# Reading the interface of a RegA minibinder

The starting design is a 63-residue minibinder that lays two helices against RegA, a two-component response regulator from Gammaproteobacteria.

Target sequence: MTHSIVIIDDDSSYREILKRRISQTSNFEVRSFESVKEALAVTIENVHAILLDMMLENSSGLDAIKDLNTHFSPSHLIILTGYASIATTVEAMKRGATDYIAKPASTQEILRRIDGSAVPETSSLKPMTPAQAEWEHIHRVLLEHNGNISNTAEALGMHRRTLQRKIKKHAPRSN

Starting design: GREREIAMLRPGISLFSQAEQQLLSARGAAEPGGPSWRVIEVELAWLRRARREDQEQLARALQ

Co-folded model of the target and the binder:
Amino acid sequence: MTHSIVIIDDDSSYREILKRRISQTSNFEVRSFESVKEALAVTIENVHAILLDMMLENSSGLDAIKDLNTHFSPSHLIILTGYASIATTVEAMKRGATDYIAKPASTQEILRRIDGSAVPETSSLKPMTPAQAEWEHIHRVLLEHNGNISNTAEALGMHRRTLQRKIKKHAPRSN
Amino acid sequence: GREREIAMLRPGISLFSQAEQQLLSARGAAEPGGPSWRVIEVELAWLRRARREDQEQLARALQ
């Protein structure tokens, strides 16, 4: 049983910690890369899962999913993200991602997801705030306009500078 | 093929259903008719349409 997990994450500290933790708690061989380009340059057999961190806010990261699936043919492709937009995450799924996990992701959560138990848990729901709903709306419209700030601002009925400020802030927290 | 299409659609449809509950919670916290409330109504309408479209695509793939 020598199946591999491929980690793609440009944060070297997080990448190395995650690689070490998975290696210590499983029988998977772990290979890690700082970019999709580096990963696609290597041939690896028996890839069970890809863990891909790529700031799904921009649409260029979404295109990599098809290339990675074609190259490695993994059973799982999991998006690791610093925050999640509903629209962006659904688009990633349509492009061939099998799941997503908000960072920081525990090794146990990752291993559970690649064991075939993919249904998201909703038992500890926190109410979404109006601010989080605005964040979702802005990012959905941004995705529809392929990241074009001017078109997005026009569609939202706000000044370009206001939109840029809102996009640069991280997602509002639910607590 | 069709099996791959089905596997791509199911998690997204599930996410839309969870997201609807979150947006309804946000709507309950917003002042009716206010700016936030109207944004949430727009997102609910979009989400429900997107989910319906994916459900229809899934139904076609399943025959």

On binder helix 1, M8 and P11 rest against target G96 and M93, while binder L15, F16 and A19 cover a largely nonpolar patch around target I86, T89 and V90. Farther along, binder A26 makes a backbone-to-backbone hydrogen bond with target M128. On helix 2, binder E43 engages target H137 and R140, and binder D54 forms a salt bridge with target K94.

All structures and effects on binding here are a prediction model's estimates, not measurements. Each trial edits the baseline, meaning the best binder so far.

## Trial 1: A19→K + W46→F

Problem: For predicted binding, is A19→K + W46→F an upgrade or a downgrade?

Solution: A large downgrade. In the baseline, binder A19 on helix 1 touches target I86, while binder W46 on helix 2 lies against target A87 and R140 and hydrogen-bonds to target E144. Lysine brings charge to a nonpolar spot, and phenylalanine lacks tryptophan's hydrogen-bond donor. The variant cannot be placed reliably on the target, and neither edit can be singled out.

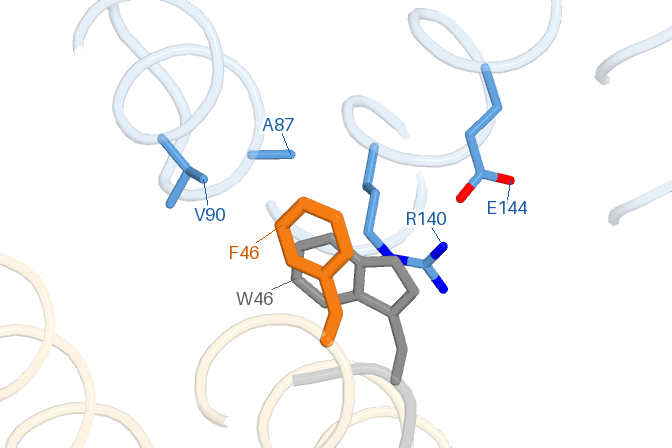
Binder W46→F near target A87, V90, R140 and E144, with the old side chain gray, the new one orange and target residues blue. In every panel, a dashed line is a polar contact in that particular model; the description keeps to bonds found in a majority of the models.

## Trial 2: S14→K + V39→K

Problem: Should we expect gain, loss or no change from S14→K + V39→K?

Solution: Loss. Binder S14 on helix 1 has no consistent partner, whereas V39 on helix 2 leans on target H137. A long, charged lysine may fit there less well than compact valine, but the variant's placement is uncertain and either edit could be responsible.

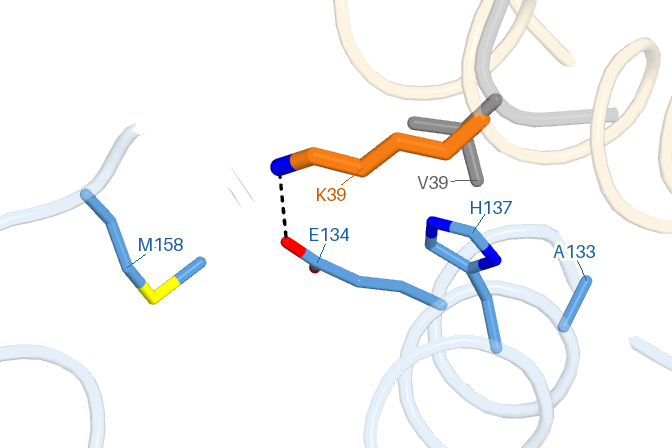
Binder V39→K beside target A133, E134, H137 and M158.

## Trial 3: S25→G + E43→V

Problem: What verdict describes the predicted binding consequence of S25→G + E43→V?

Solution: Decline, and a steep one. Binder E43 hydrogen-bonds to target H137 and forms a salt bridge with target R140, neither of which a valine side chain can do. Glycine removes the side chain of binder S25, next to target P127, and may loosen helix 1. Both explanations are inferences, since no dependable bound structure emerges.

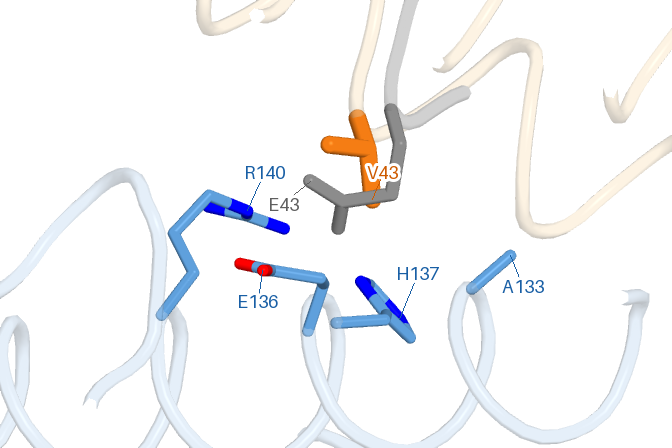
Binder E43→V with target A133, E136, H137 and R140.

## Trial 4: M8→E + F16→K

Problem: Which is predicted to bind more tightly, M8→E + F16→K or the baseline?

Solution: The baseline, by a wide margin. Binder M8 touches target G96, and binder F16 covers target I86 and V90. Both nonpolar helix 1 residues become charged, and the model finds no convincing way to seat the variant. Stripping water from those charges is a plausible cost, though their shares cannot be separated here.

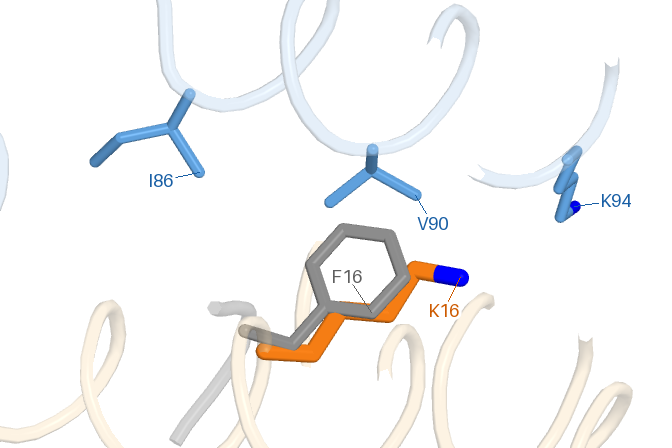
Binder F16→K near target I86, V90 and K94.

## Trial 5: L15→T + A26→V

Problem: How does L15→T + A26→V change modelled binding?

Solution: It erodes it. Binder L15 sits against target T89, V90 and Y100, and threonine is shorter and more polar. Binder A26 lies close to target M128 and T129, where valine might crowd the backbone hydrogen bond. Both replacements also branch near the backbone, which helices tend to disfavor. Without a trustworthy placement, these remain possibilities.

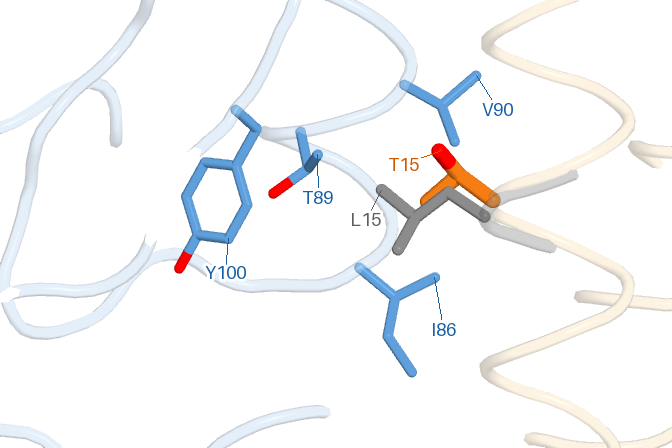
Binder L15→T among target I86, T89, V90 and Y100.

## Trial 6: M8→E + L23→V

Problem: Is M8→E + L23→V an upgrade or a downgrade for computed binding?

Solution: A downgrade. On helix 1, binder M8 meets target G96 and binder L23 meets target M128. Glutamate adds negative charge and valine shortens the reach, so either could weaken the packing, although the new contacts are uncertain. Trial 4 shares M8→E and falls further, suggesting that F16→K costs more than L23→V.

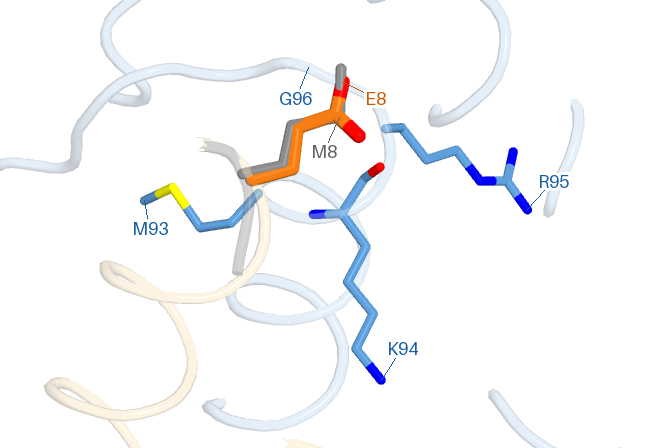
Binder M8→E beside target M93, K94, R95 and G96.

## Trial 7: A29→F + W46→S

Problem: Does the model give gain, loss or no change for A29→F + W46→S?

Solution: A heavy loss. Binder A29, at the end of helix 1 against target P130, acquires a bulky ring, while binder W46 gives up the rings that meet target A87 and R140. Crowding at one site, a gap at the other, or both could matter. The variant has no clear bound arrangement to settle the question.

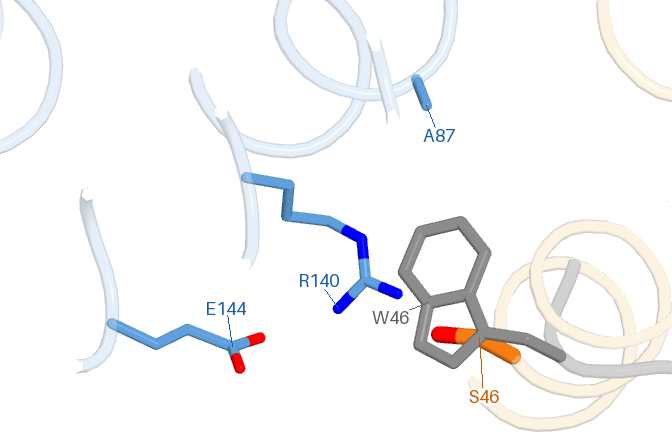
Binder W46→S with target A87, R140 and E144.

## Trial 8: F16→D

Problem: What does F16→D mean for predicted binding?

Solution: Decline, a large one, this time from a single edit. Binder F16 lays its aromatic ring on target I86 and V90, and with aspartate there, the binder no longer docks convincingly. A short, charged side chain probably cannot cover this hydrophobic patch. The lysine in trial 4 fits the same reading.

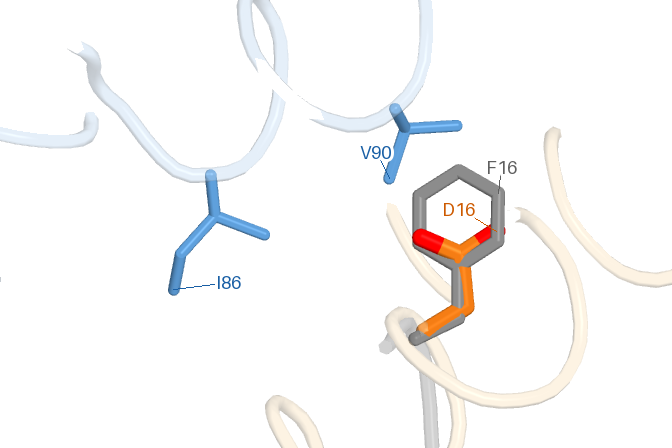
Binder F16→D next to target I86 and V90.

## Trial 9: M8→R

Problem: Between M8→R and the baseline, which is expected to bind more tightly?

Solution: The M8→R variant, which becomes the baseline. Binder position 8, early in helix 1, shifts its contact from target G96 to target K94, while binder W46 loses its hydrogen bond to target E144. These changes do not readily explain the gain. Arginine's long stem and hydrogen-donating tip may suit this region, where a target helix gives way to a loop.

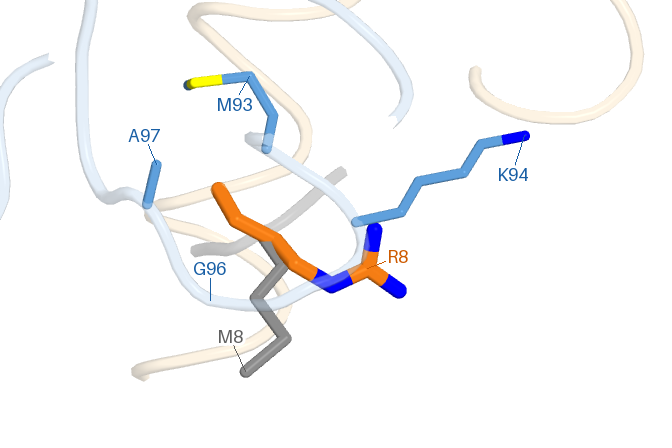
Binder M8→R near target M93, K94, G96 and A97.

## Trial 10: A29→M + A30→S

Problem: Briefly, how does A29→M + A30→S change computed binding?

Solution: It leaves it about as is, and the baseline stays. Where helix 1 runs into the binder's loop, M29 rests on target P130 as alanine does, and binder position 30 only grazes that proline before and after. The extra atoms find no new partner, which may be why they add nothing.

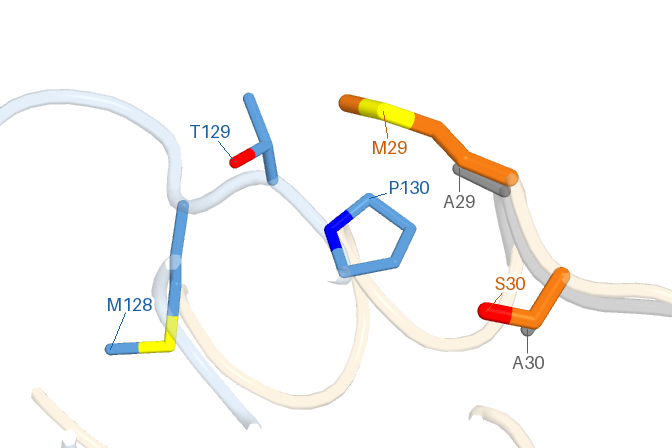
Binder A29→M + A30→S alongside target M128, T129 and P130.

## Trial 11: P11→T + D54→F

Problem: For modelled binding, is P11→T + D54→F an upgrade or a downgrade?

Solution: A large upgrade, and both edits join M8→R in the baseline. Binder T11 keeps proline's contact with target M93 and adds target D99. On helix 2, binder D54 has by now only a marginal contact with target K94, whereas phenylalanine settles against target M93 and K94. Removing proline may regularize helix 1, and the ring probably suits methionine and the hydrocarbon stem of lysine. Neither edit is tested alone, so neither can claim the credit.

Elsewhere, binder R4 and R8 gain hydrogen bonds to the backbones of target S75 and M93, respectively, and binder R8 also reaches target A97. Binder L15 and L23 lose touch with target Y100 and M128.

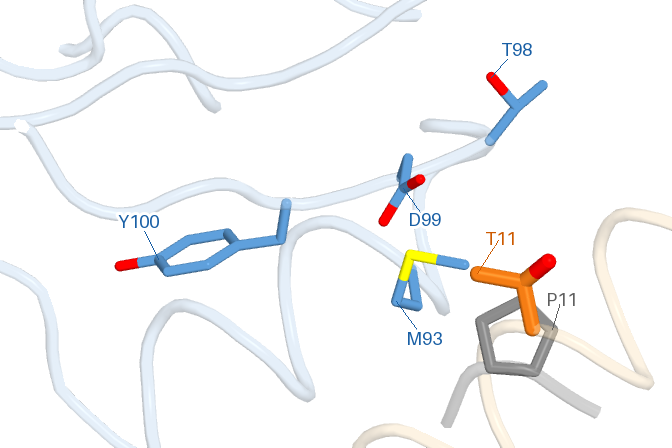
Binder P11→T with target M93, T98, D99 and Y100.

## Trial 12: L15→A + E43→Q

Problem: Gain, loss or no change in predicted binding from L15→A + E43→Q?

Solution: A large loss. Binder L15 presses on target T89 and M93, but alanine scarcely reaches the former. Binder Q43 still touches target H137, yet loses glutamate's hydrogen bond to it and the salt bridge with target R140. Binder F16 also parts from target T89, and new contacts from binder R4 and Q22 do not compensate. As in trials 3 and 5, bulk at 15 and charge at 43 appear useful, though neither is isolated.

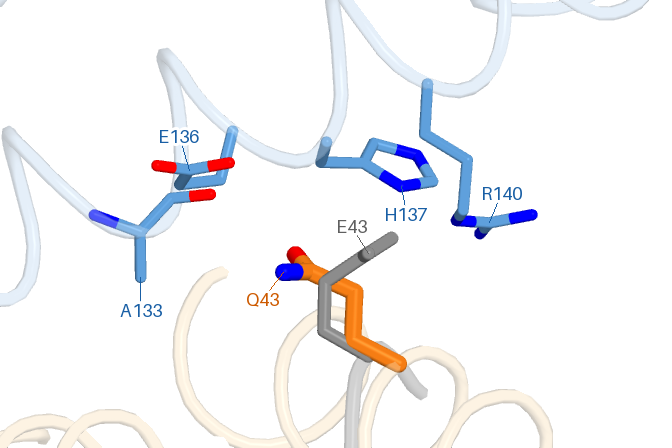
Binder E43→Q near target A133, E136, H137 and R140.

## Trial 13: A19→H

Problem: What verdict sums up the computed binding consequence of A19→H?

Solution: None, so the baseline stands. Binder H19 keeps alanine's contact with target I86 and adds target T89. Binder Q18 and Q22 also reach target L125, and binder R4 meets target T98. There seems to be room for a ring here, but extra contacts need not improve a design.

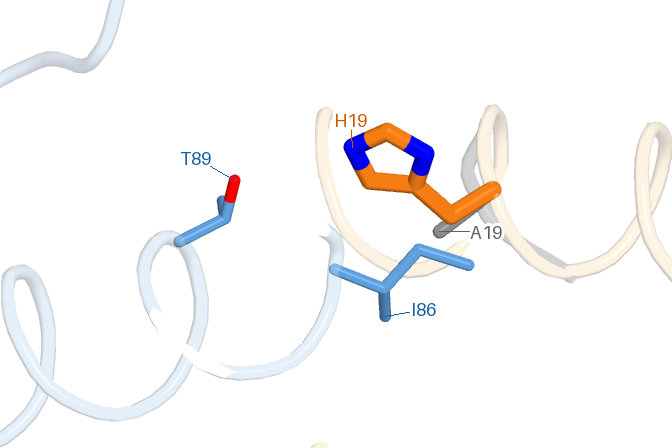
Binder A19→H beside target I86 and T89.

## Trial 14: W46→A

Problem: Which binds more tightly in the model, W46→A or the baseline?

Solution: Neither; they look equivalent, and the baseline is kept. Binder W46 spans target I86, A87, V90 and R140, while alanine retains only the last. The contacts do not explain why losing so much costs so little. This cautions against blaming position 46 alone for trials 1 and 7, although those use an earlier baseline.

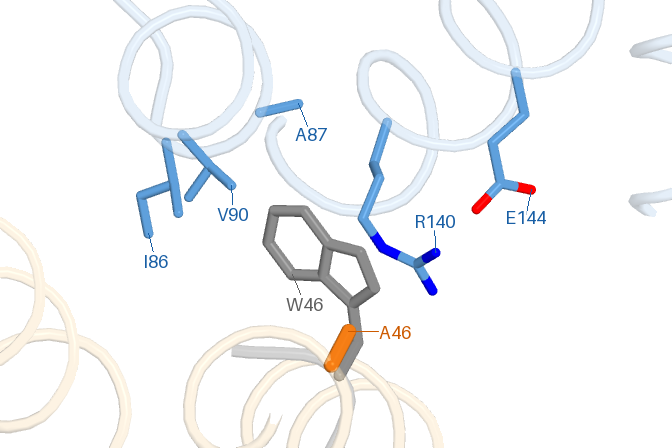
Binder W46→A among target I86, A87, V90, R140 and E144.

## Trial 15: A19→N

Problem: How, does A19→N change expected binding?

Solution: It leaves it much the same, and the edit is not carried forward. Binder N19 touches target I86 just as alanine does. Together with histidine, this suggests that position 19 accepts moderately larger, polar side chains.

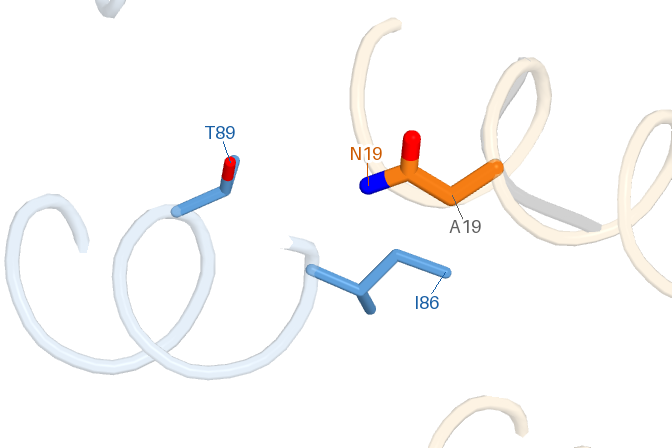
Binder A19→N next to target I86 and T89.

## Trial 16: G12→N + A19→G

Problem: Is G12→N + A19→G a predicted upgrade or downgrade?

Solution: A large downgrade. Binder G12 only brushes target M93, whereas asparagine presses against it, and binder G19 nearly loses alanine's contact with target I86. Binder T11 and L15 separate from target M93 and T89, and binder R4 loses its hydrogen bond to target S75, although binder L23 and S25 gain contacts with target M128 and P127. Added bulk at 12 may displace helix 1, glycine at 19 may destabilize it, or both.

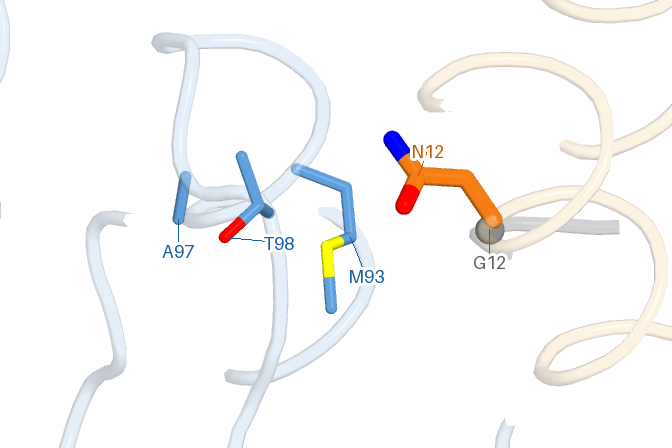
Binder G12→N with target M93, A97 and T98.

## Trial 17: R4→T

Problem: Gain, loss or no change in modelled binding from R4→T?

Solution: No appreciable change, so the baseline remains. Binder R4, near the start of helix 1, hydrogen-bonds to target N69 and the backbones of target P74 and S75, while threonine merely skims the last. Such bonds may be worth little at the rim of an interface, where water can replace them.

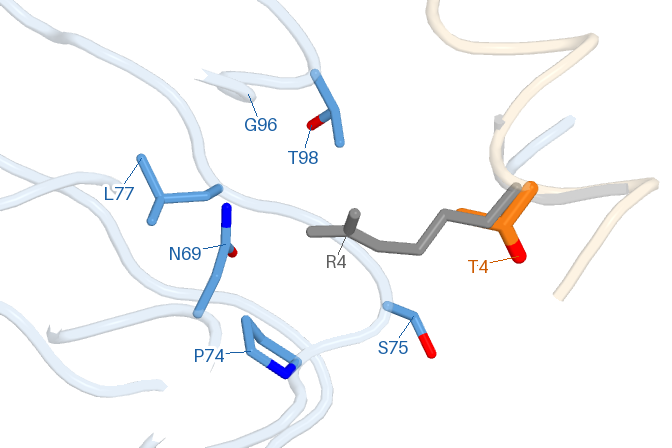
Binder R4→T near target N69, P74, S75 and L77.

## The resulting design and what RegA wants

The best design carries M8→R + P11→T + D54→F. It is predicted to bind far better than the start, and its interface is modelled with confidence.

Final sequence: GREREIARLRTGISLFSQAEQQLLSARGAAEPGGPSWRVIEVELAWLRRARREFQEQLARALQ

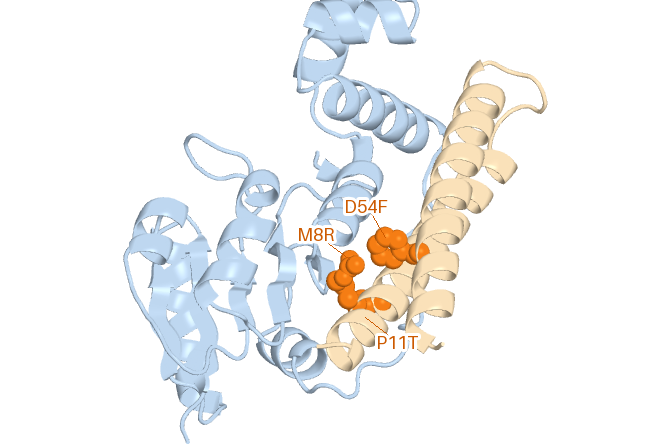
The whole final complex, with the target pale blue, the binder pale orange and the side chains that differ from the start as orange spheres.

The predictions favor nonpolar cover for target I86, T89, V90 and M93. The clearest case is the aromatic ring of binder F16, with paired edits also supporting leucine at 15. Around target M93 through D99, they favor binder R8, which donates a hydrogen bond to the target backbone, and the combination of binder T11 and F54. Opposite target H137 and R140, they appear to prefer glutamate at binder position 43, and beside target M128, a small residue at binder position 26.

Other binder positions look more forgiving: 4 accepts threonine, 19 histidine or asparagine, 46 alanine, and 29 and 30 methionine and serine together. The predictions argue most directly against charge at binder position 16. With the caution due to paired edits, they also discourage glutamate at 8, shrinking 15, removing the charge at 43, and combining added bulk at 12 with glycine at 19.